The target is a thioredoxin domain-containing protein from Aspergillaceae.

Target sequence: MPVQTLQDPGEVFEAIKESPKSVVVHYWAPWMGPESPFTPIFLEADDNRGGEVTFVIVDSGFIHPQHSPDEMPLTVLYRDGEEVETAPFDPEETEELISRA

Starting binder sequence: SKSKAARKQLYKEVLEFDLRMVLLNLKAVREENLSKSEARQKLRAMIHDAKRARKYAKKAYAGEDSPSRRRTFALIEDVEARIKALKKSLQ

Predicted structure:
């Protein structure tokens, strides 16, 4: 199952609020390039755990209401519509976050 | 294999991003009229980014002896020295 790529803030918030599963959202900023170098991490995680965890990439210059632009790119774990954990632009910390999802 | 090469490439992209951000922040501190609080905030970010850059440079270039490796570590050493000097000046 392919990783969901969402461009609209409303779609992102609906995915977070409506999912009965943990949701992992990778916030990528398009001024950094057309595609996040972490995309393969999420594709592999989705192949292994997509039935248990929803993986989303946001690639539209989304401005997070609770995280400063300085923190981007950022990966966030949500449960029951609430932020549980974040990981910075660090492969090992991101993989650890995914393992706890 | 592919997995090893892909992971090394990922580490290179992370360290290169971190070094670019450090260089932009060093430029900002030099050229903008930042308050001491703003400069200290950027300093904390640069310290963190430079540490991550070195961590992933070691992983990306493990077992490699190349001009790219030498240039990368020379840049890391340069930015670390500049960060150290800035930290001293902001005490």
């Amino acid at each position: 199952m392919p990783v969901q790529t969402l461009q609209d803030p409303g779609e992102v918030f609906e995915a977070i609020k409506e999912s009965p599963k943990s949701v992992v959202v990778h916030y990528w900023a398009p001024w950094m390039g057309p595609e996040s170098p972490f995309t393969p991490i999420f594709l592999e995680a989705d192949d292994n755990r997509g039935g248990e965890v929803t993986f989303v990439i946001v690639d539209s210059g989304f401005i997070h209401p609770q995280h400063s632009p300085d923190e981007m790119p950022l990966t966030v774990l949500y449960r029951d519509g609430e932020e549980v954990e974040t990981a910075p632009f660090d492969p090992e910390e991101t993989e650890e976050l995914i393992s706890r999802a | 294999s592919k997995s090893k090469a892909a992971r090394k490439q990922l580490y290179k992209e992370v360290l290169e991003f971190d070094l670019r951000m450090v260089l932009l922040n060093l430029k900002a501190v030099r050229e903008e009229n930042l308050s001491k609080s703003e400069a200290r905030q950027k300093l904390r970010a640069m310290i963190h980014d430079a540490k991550r850059a070195r961590k992933y440079a070691k992983k990306a270039y493990a077992g490699e002896d190349s001009p790219s490796r030498r240039r990368t570590f020379a840049l890391i050493e340069d930015v670390e020295a500049r960060i150290k000097a800035l930290k001293k000046s902001l005490q």

All structures here, and all verdicts on whether a replacement strengthens, weakens or preserves binding, are computed rather than measured.

Q: What does L10V/V14P do in the binder's first helix?

A: The pair is expected to hurt. Binder L10 originally rests against target P37, F38, I41 and P91, and V14 against F38, F89 and P91. The variant cannot be placed reliably on the target. Valine has less reach and proline disrupts helices, so either could be responsible.

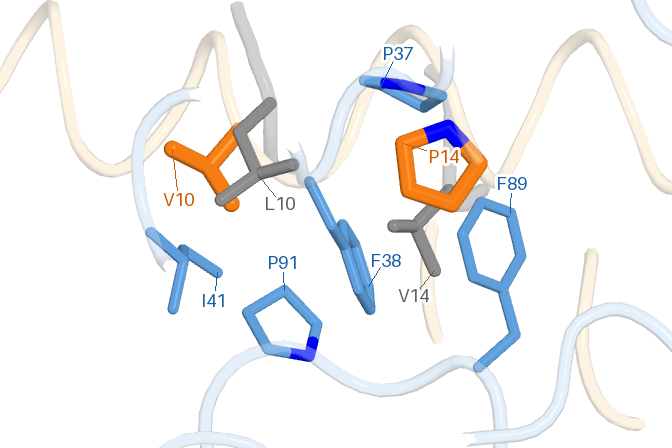
L10V/V14P beside target P37, F38, I41, F89 and P91, with old side chains gray, new ones orange and target residues blue. Each close-up shows one of several predicted models, with close polar atoms joined by dashes; the text follows the consensus of the predictions, so the two can differ.

Q: How does L75I, in the third helix, compare with the starting design?

A: It is predicted to be harmless, with no gain, and is not kept. Neither side chain makes lasting contact with the target.

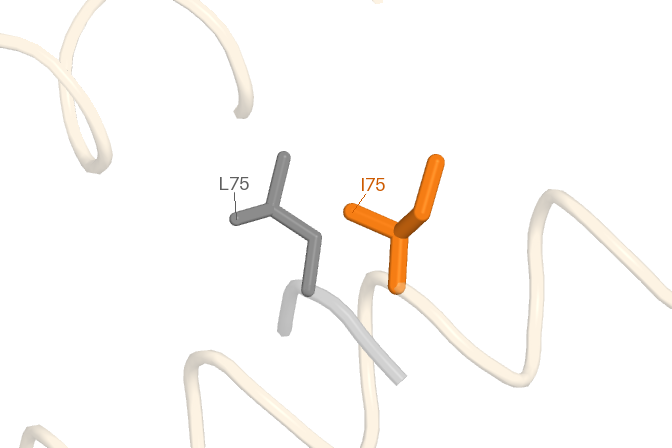
L75I, with no target residue near enough to draw.

Q: What follows from R7V/R52Y, in the first and second helices?

A: These replacements are predicted to be damaging. Binder R7 forms a salt bridge with target E95, while R52 hydrogen-bonds to the backbone of target F89 and lies against D90. No dependable binding arrangement emerges afterward. Removing positive charges beside acidic residues may be the cause, though the individual effects are unresolved.

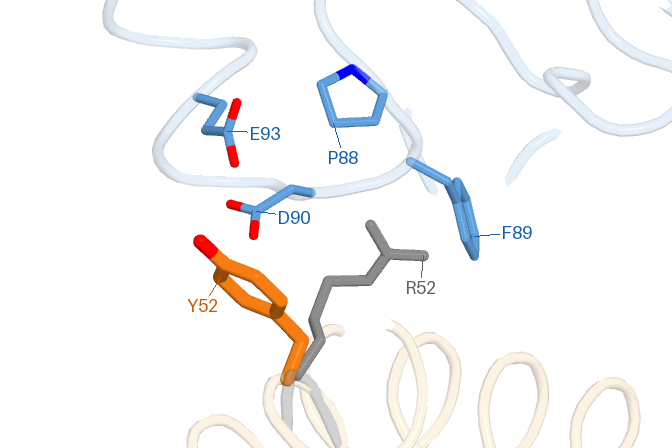
R52Y overlaid on the earlier design's pose, near target P88, F89, D90 and E93.

Q: What happens when Y11W enlarges a ring in the first helix?

A: The replacement is predicted to be harmful. Binder Y11 sits against target P91, whereas the tryptophan variant has no trustworthy placement. Aromatic rings often pair well with proline, but this one may be too bulky here.

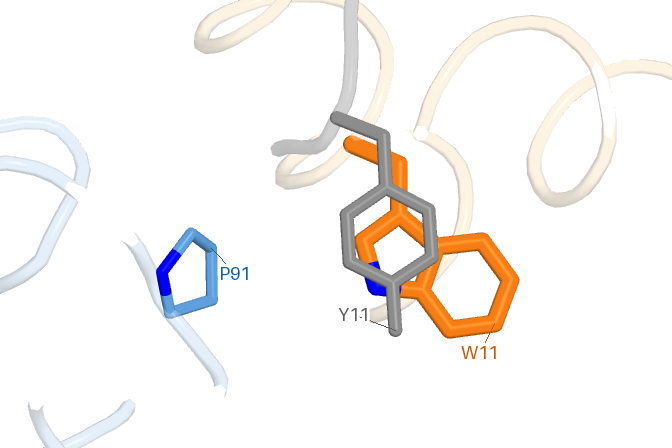
Y11W beside target P91.

Q: How does V14W/F17Y, also in the first helix, fare?

A: This variant is expected to hurt binding. Binder V14 meets target F38, F89 and P91, and F17 meets M32, P73 and F89; where their replacements would sit is uncertain. Tryptophan might crowd this nonpolar surface, or tyrosine might bury an unpaired hydroxyl.

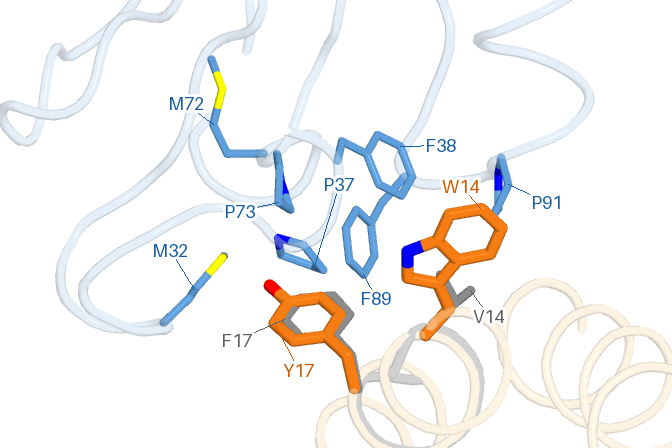
V14W/F17Y overlaid on the earlier design's pose, near target M32, F38, P73, F89 and P91.

Q: What is the effect of L10M/Y56R, spanning the first two helices?

A: The predicted effect is harmful, so the starting binder remains the best design so far. Besides altering L10, the variant removes binder Y56, which lies along target D90, P91 and E92 and hydrogen-bonds to D90 and the E92 backbone. The new complex is too uncertain to show which loss matters.

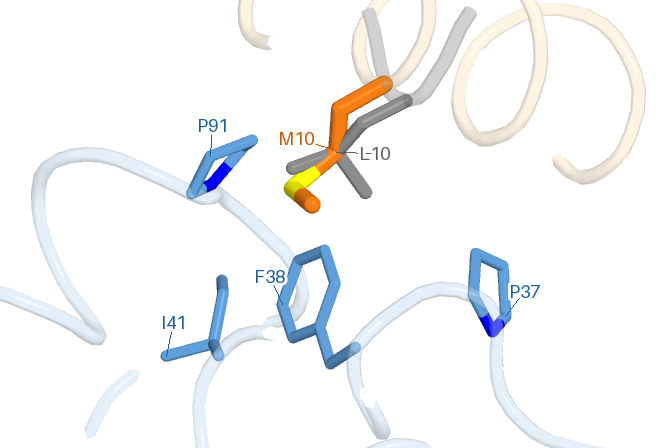
L10M among target P37, F38, I41 and P91.

Q: What does K2L do in the loop at the binder's N-terminus?

A: It is expected to help greatly and is carried forward. Binder K2 has no stable partner on the target, but L2 settles against P40 and I41. Leucine probably extends the nonpolar interface, since binder L10 also touches target I41.

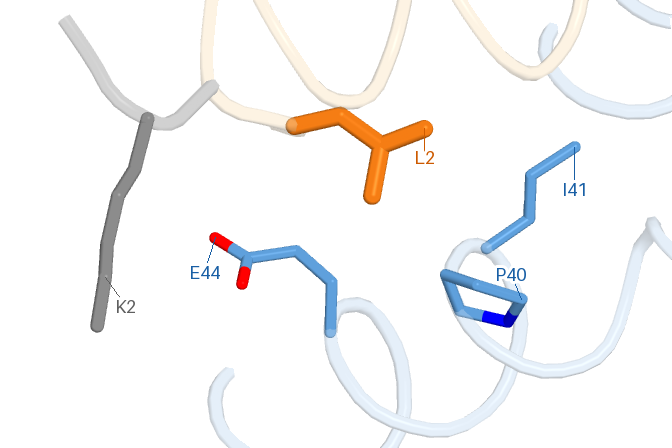
K2L near target P40, I41 and E44, with the old binder overlaid on the new pose.

Q: With L2 in place, how does L10M/Y56H compare?

A: It is predicted to be severely damaging. Binder M10 retains target F38, I41 and P91 but loses P37. H56 only leans on target D90, without tyrosine's hydrogen bonds. Although binder Y11 gains target E92, binder L2 loses target P40, E13 loses P37, and R52 loses its bond to the F89 backbone. The interface seems to loosen broadly, and neither replacement can be blamed alone.

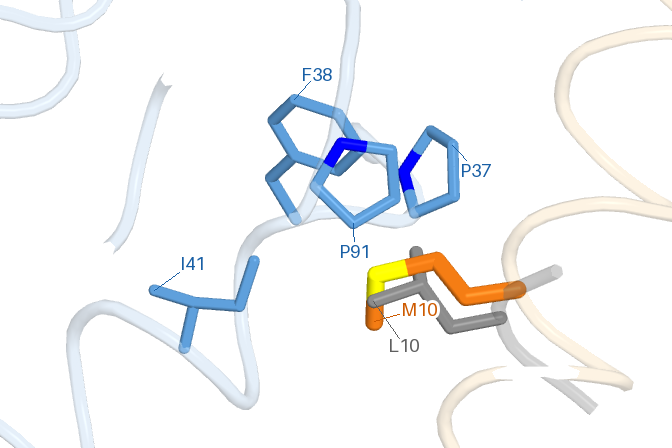
L10M with target P37, F38, I41 and P91.

Q: What about A5E/I83M, in the first and third helices?

A: The pair is predicted to be tolerated, changing little, and is set aside. Neither position engages the target consistently before or after.

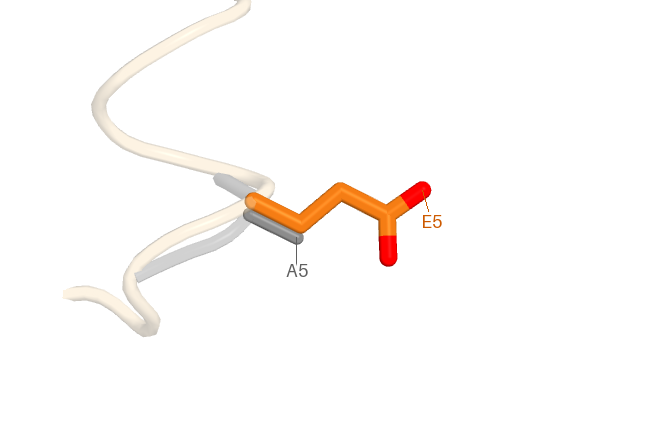
A5E, with no target residue close enough to show.

Q: How does L15V/A45V, in the first and second helices, turn out?

A: It is predicted to be advantageous and joins the best design so far. The contacts do not explain why: neither position steadily touches the target in either form, and binder V14 even loses target F38.

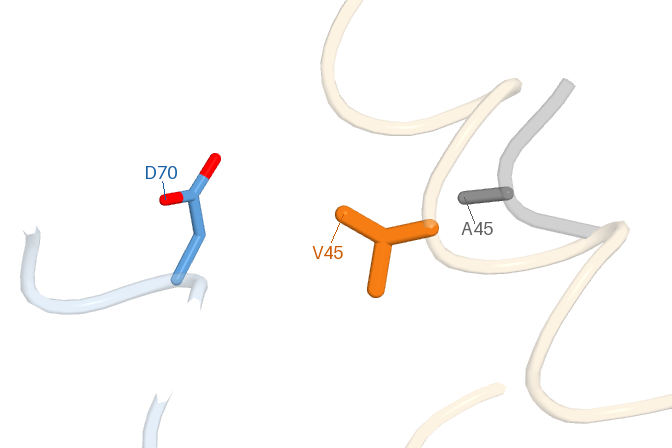
A45V near target D70.

Q: What comes of Q41R/K42L in the second helix?

A: Binding is expected to stay about the same, so the pair is not adopted. Binder Q41 hydrogen-bonds to target D70, and R41 instead rests against it in a salt bridge. Position 42 has no persistent contact either way. Trading one polar interaction for another may gain little.

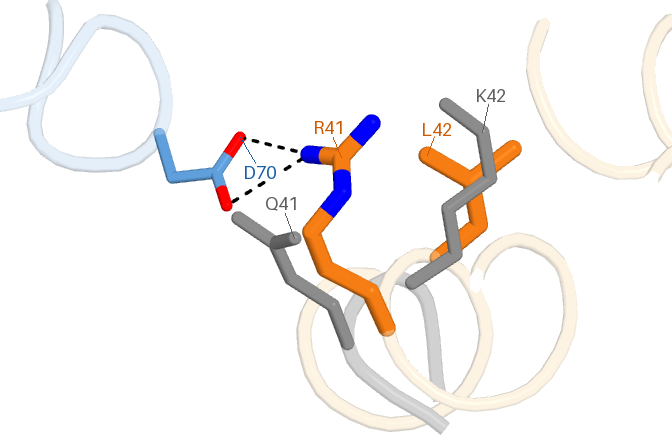
Q41R/K42L near target D70.

Q: What does trimming a first-helix side chain with L10A do?

A: It is expected to hurt badly. Binder L10 covers target P37, F38, I41 and P91, and with alanine no reliable complex is modelled. This lone replacement suggests that the patch needs a substantial nonpolar side chain to fill it.

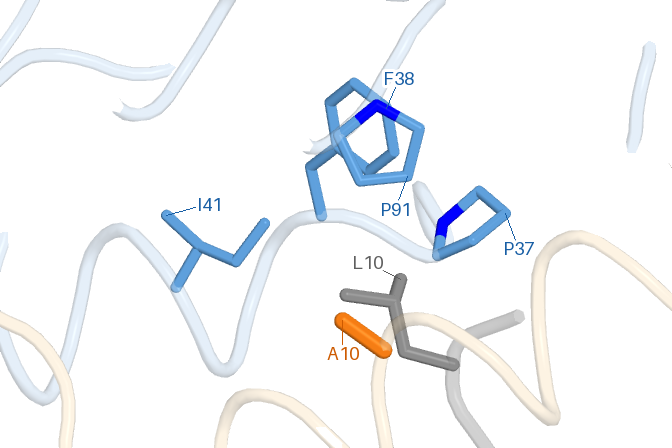
L10A facing target P37, F38, I41 and P91.

Q: How does the N-terminal loop respond to L2F?

A: Phenylalanine is predicted to be harmful. Binder L2 touches target P40 in the best design so far; F2 also reaches I41 and E44, hydrogen-bonding to E44 through its own backbone. However, binder S1 loses its backbone bond to target E44, F17 loses target W28, and R20 loses its bond to the target M32 backbone. The ring may gain local contact by shifting the rest of the binder.

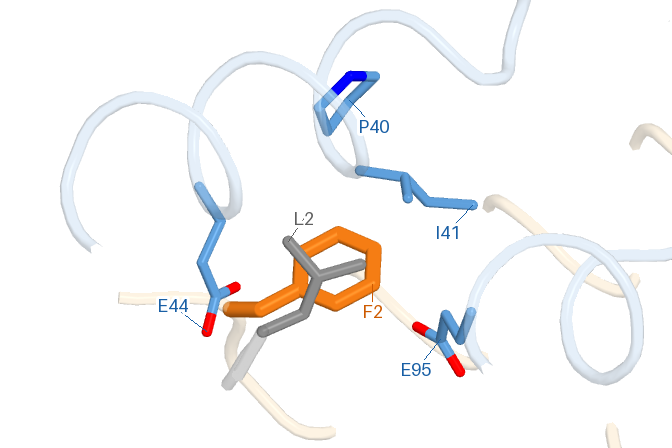
L2F near target P40, I41, E44 and E95.

Q: What does V45H do in the second helix?

A: Histidine is predicted to be harmless but no improvement, so valine stays. Neither holds a steady contact with the target, and binder F17 parts from target W28 at little apparent cost.

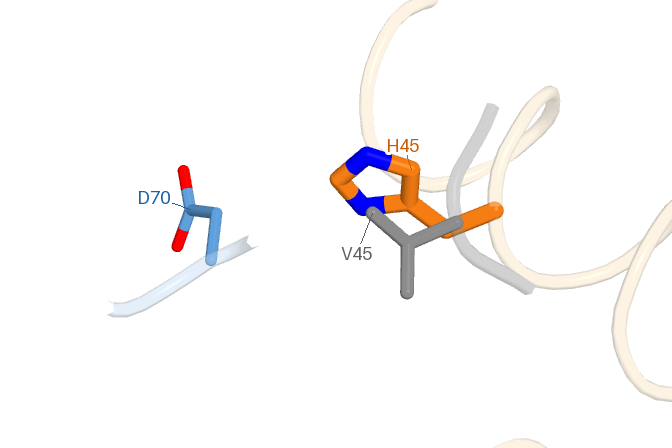
V45H near target D70.

Q: How does R52M/K55R, further along that helix, fare?

A: It is predicted to be tolerated, without benefit, and is not retained. Binder M52 merely grazes target D90, giving up arginine's contact and hydrogen bond with F89. R55 preserves lysine's salt bridges to target D90 and E92, and binder V45 gains target D70. The R52 hydrogen bond therefore seems dispensable in this setting.

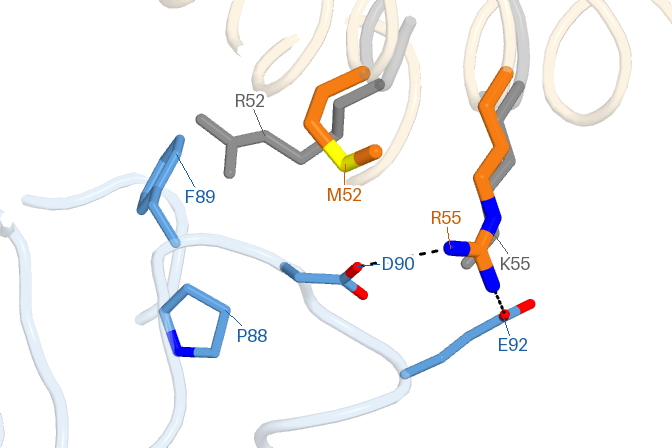
R52M/K55R beside target P88, F89, D90 and E92.

Q: What results from E13V/F17I in the first helix?

A: The pair is predicted to be helpful and is kept. Binder V13 touches target P37, as E13 did. I17 keeps target M32 and F89, gives up W28 and P73, and gains P37, while binder M21 now meets target M32. Compact nonpolar side chains may suit the surface around P37, though neither replacement is tested alone.

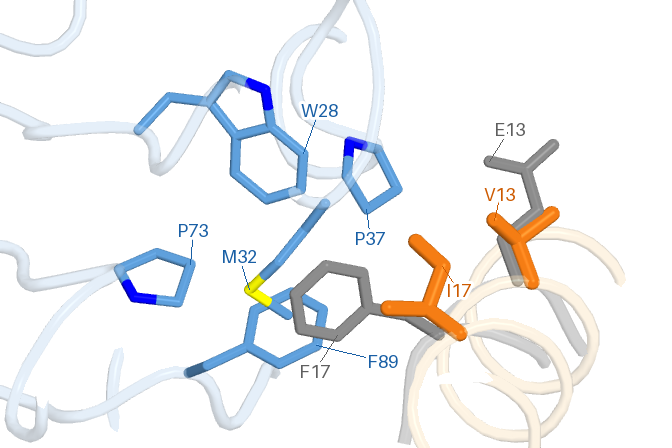
E13V/F17I with target W28, M32, P37, P73 and F89.

The best design overall carries K2L/E13V/L15V/F17I/A45V and is predicted to bind far better than the start, with a confidently modelled interface.

Final binder sequence: SLSKAARKQLYKVVVEIDLRMVLLNLKAVREENLSKSEARQKLRVMIHDAKRARKYAKKAYAGEDSPSRRRTFALIEDVEARIKALKKSLQ

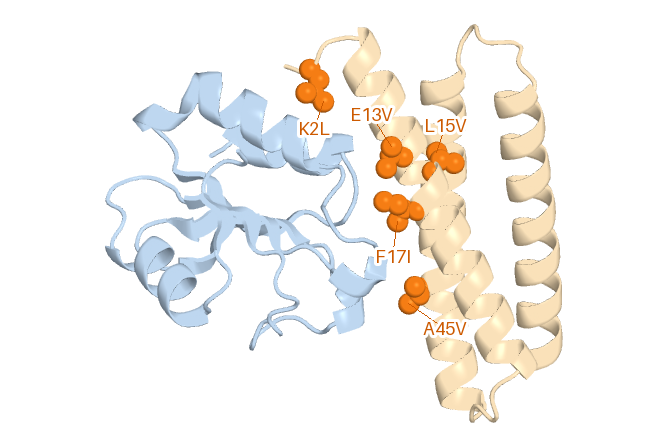
The final complex, with the target pale blue, the binder pale orange and side chains that differ from the start as orange spheres.

The predictions favor a binder that covers target M32, P37, F38, P40, I41, F89 and P91 with well-fitted nonpolar side chains. The clearest preferences are leucine at binder positions 2 and 10, and tyrosine over tryptophan at 11. Valine at 13 and 14 and isoleucine at 17 are supported only by paired replacements. Along the target's acidic D90, E92 and E95, the favored binder offers positive charges at 7, 55 and 59 and a hydrogen-bonding tyrosine at 56.

The predictions argue against alanine at binder position 10, phenylalanine at 2 and tryptophan at 11. With less certainty about individual causes, they also disfavor variants that put valine or methionine at 10, put proline or tryptophan at 14, replace Y56, or remove R7 and R52 together.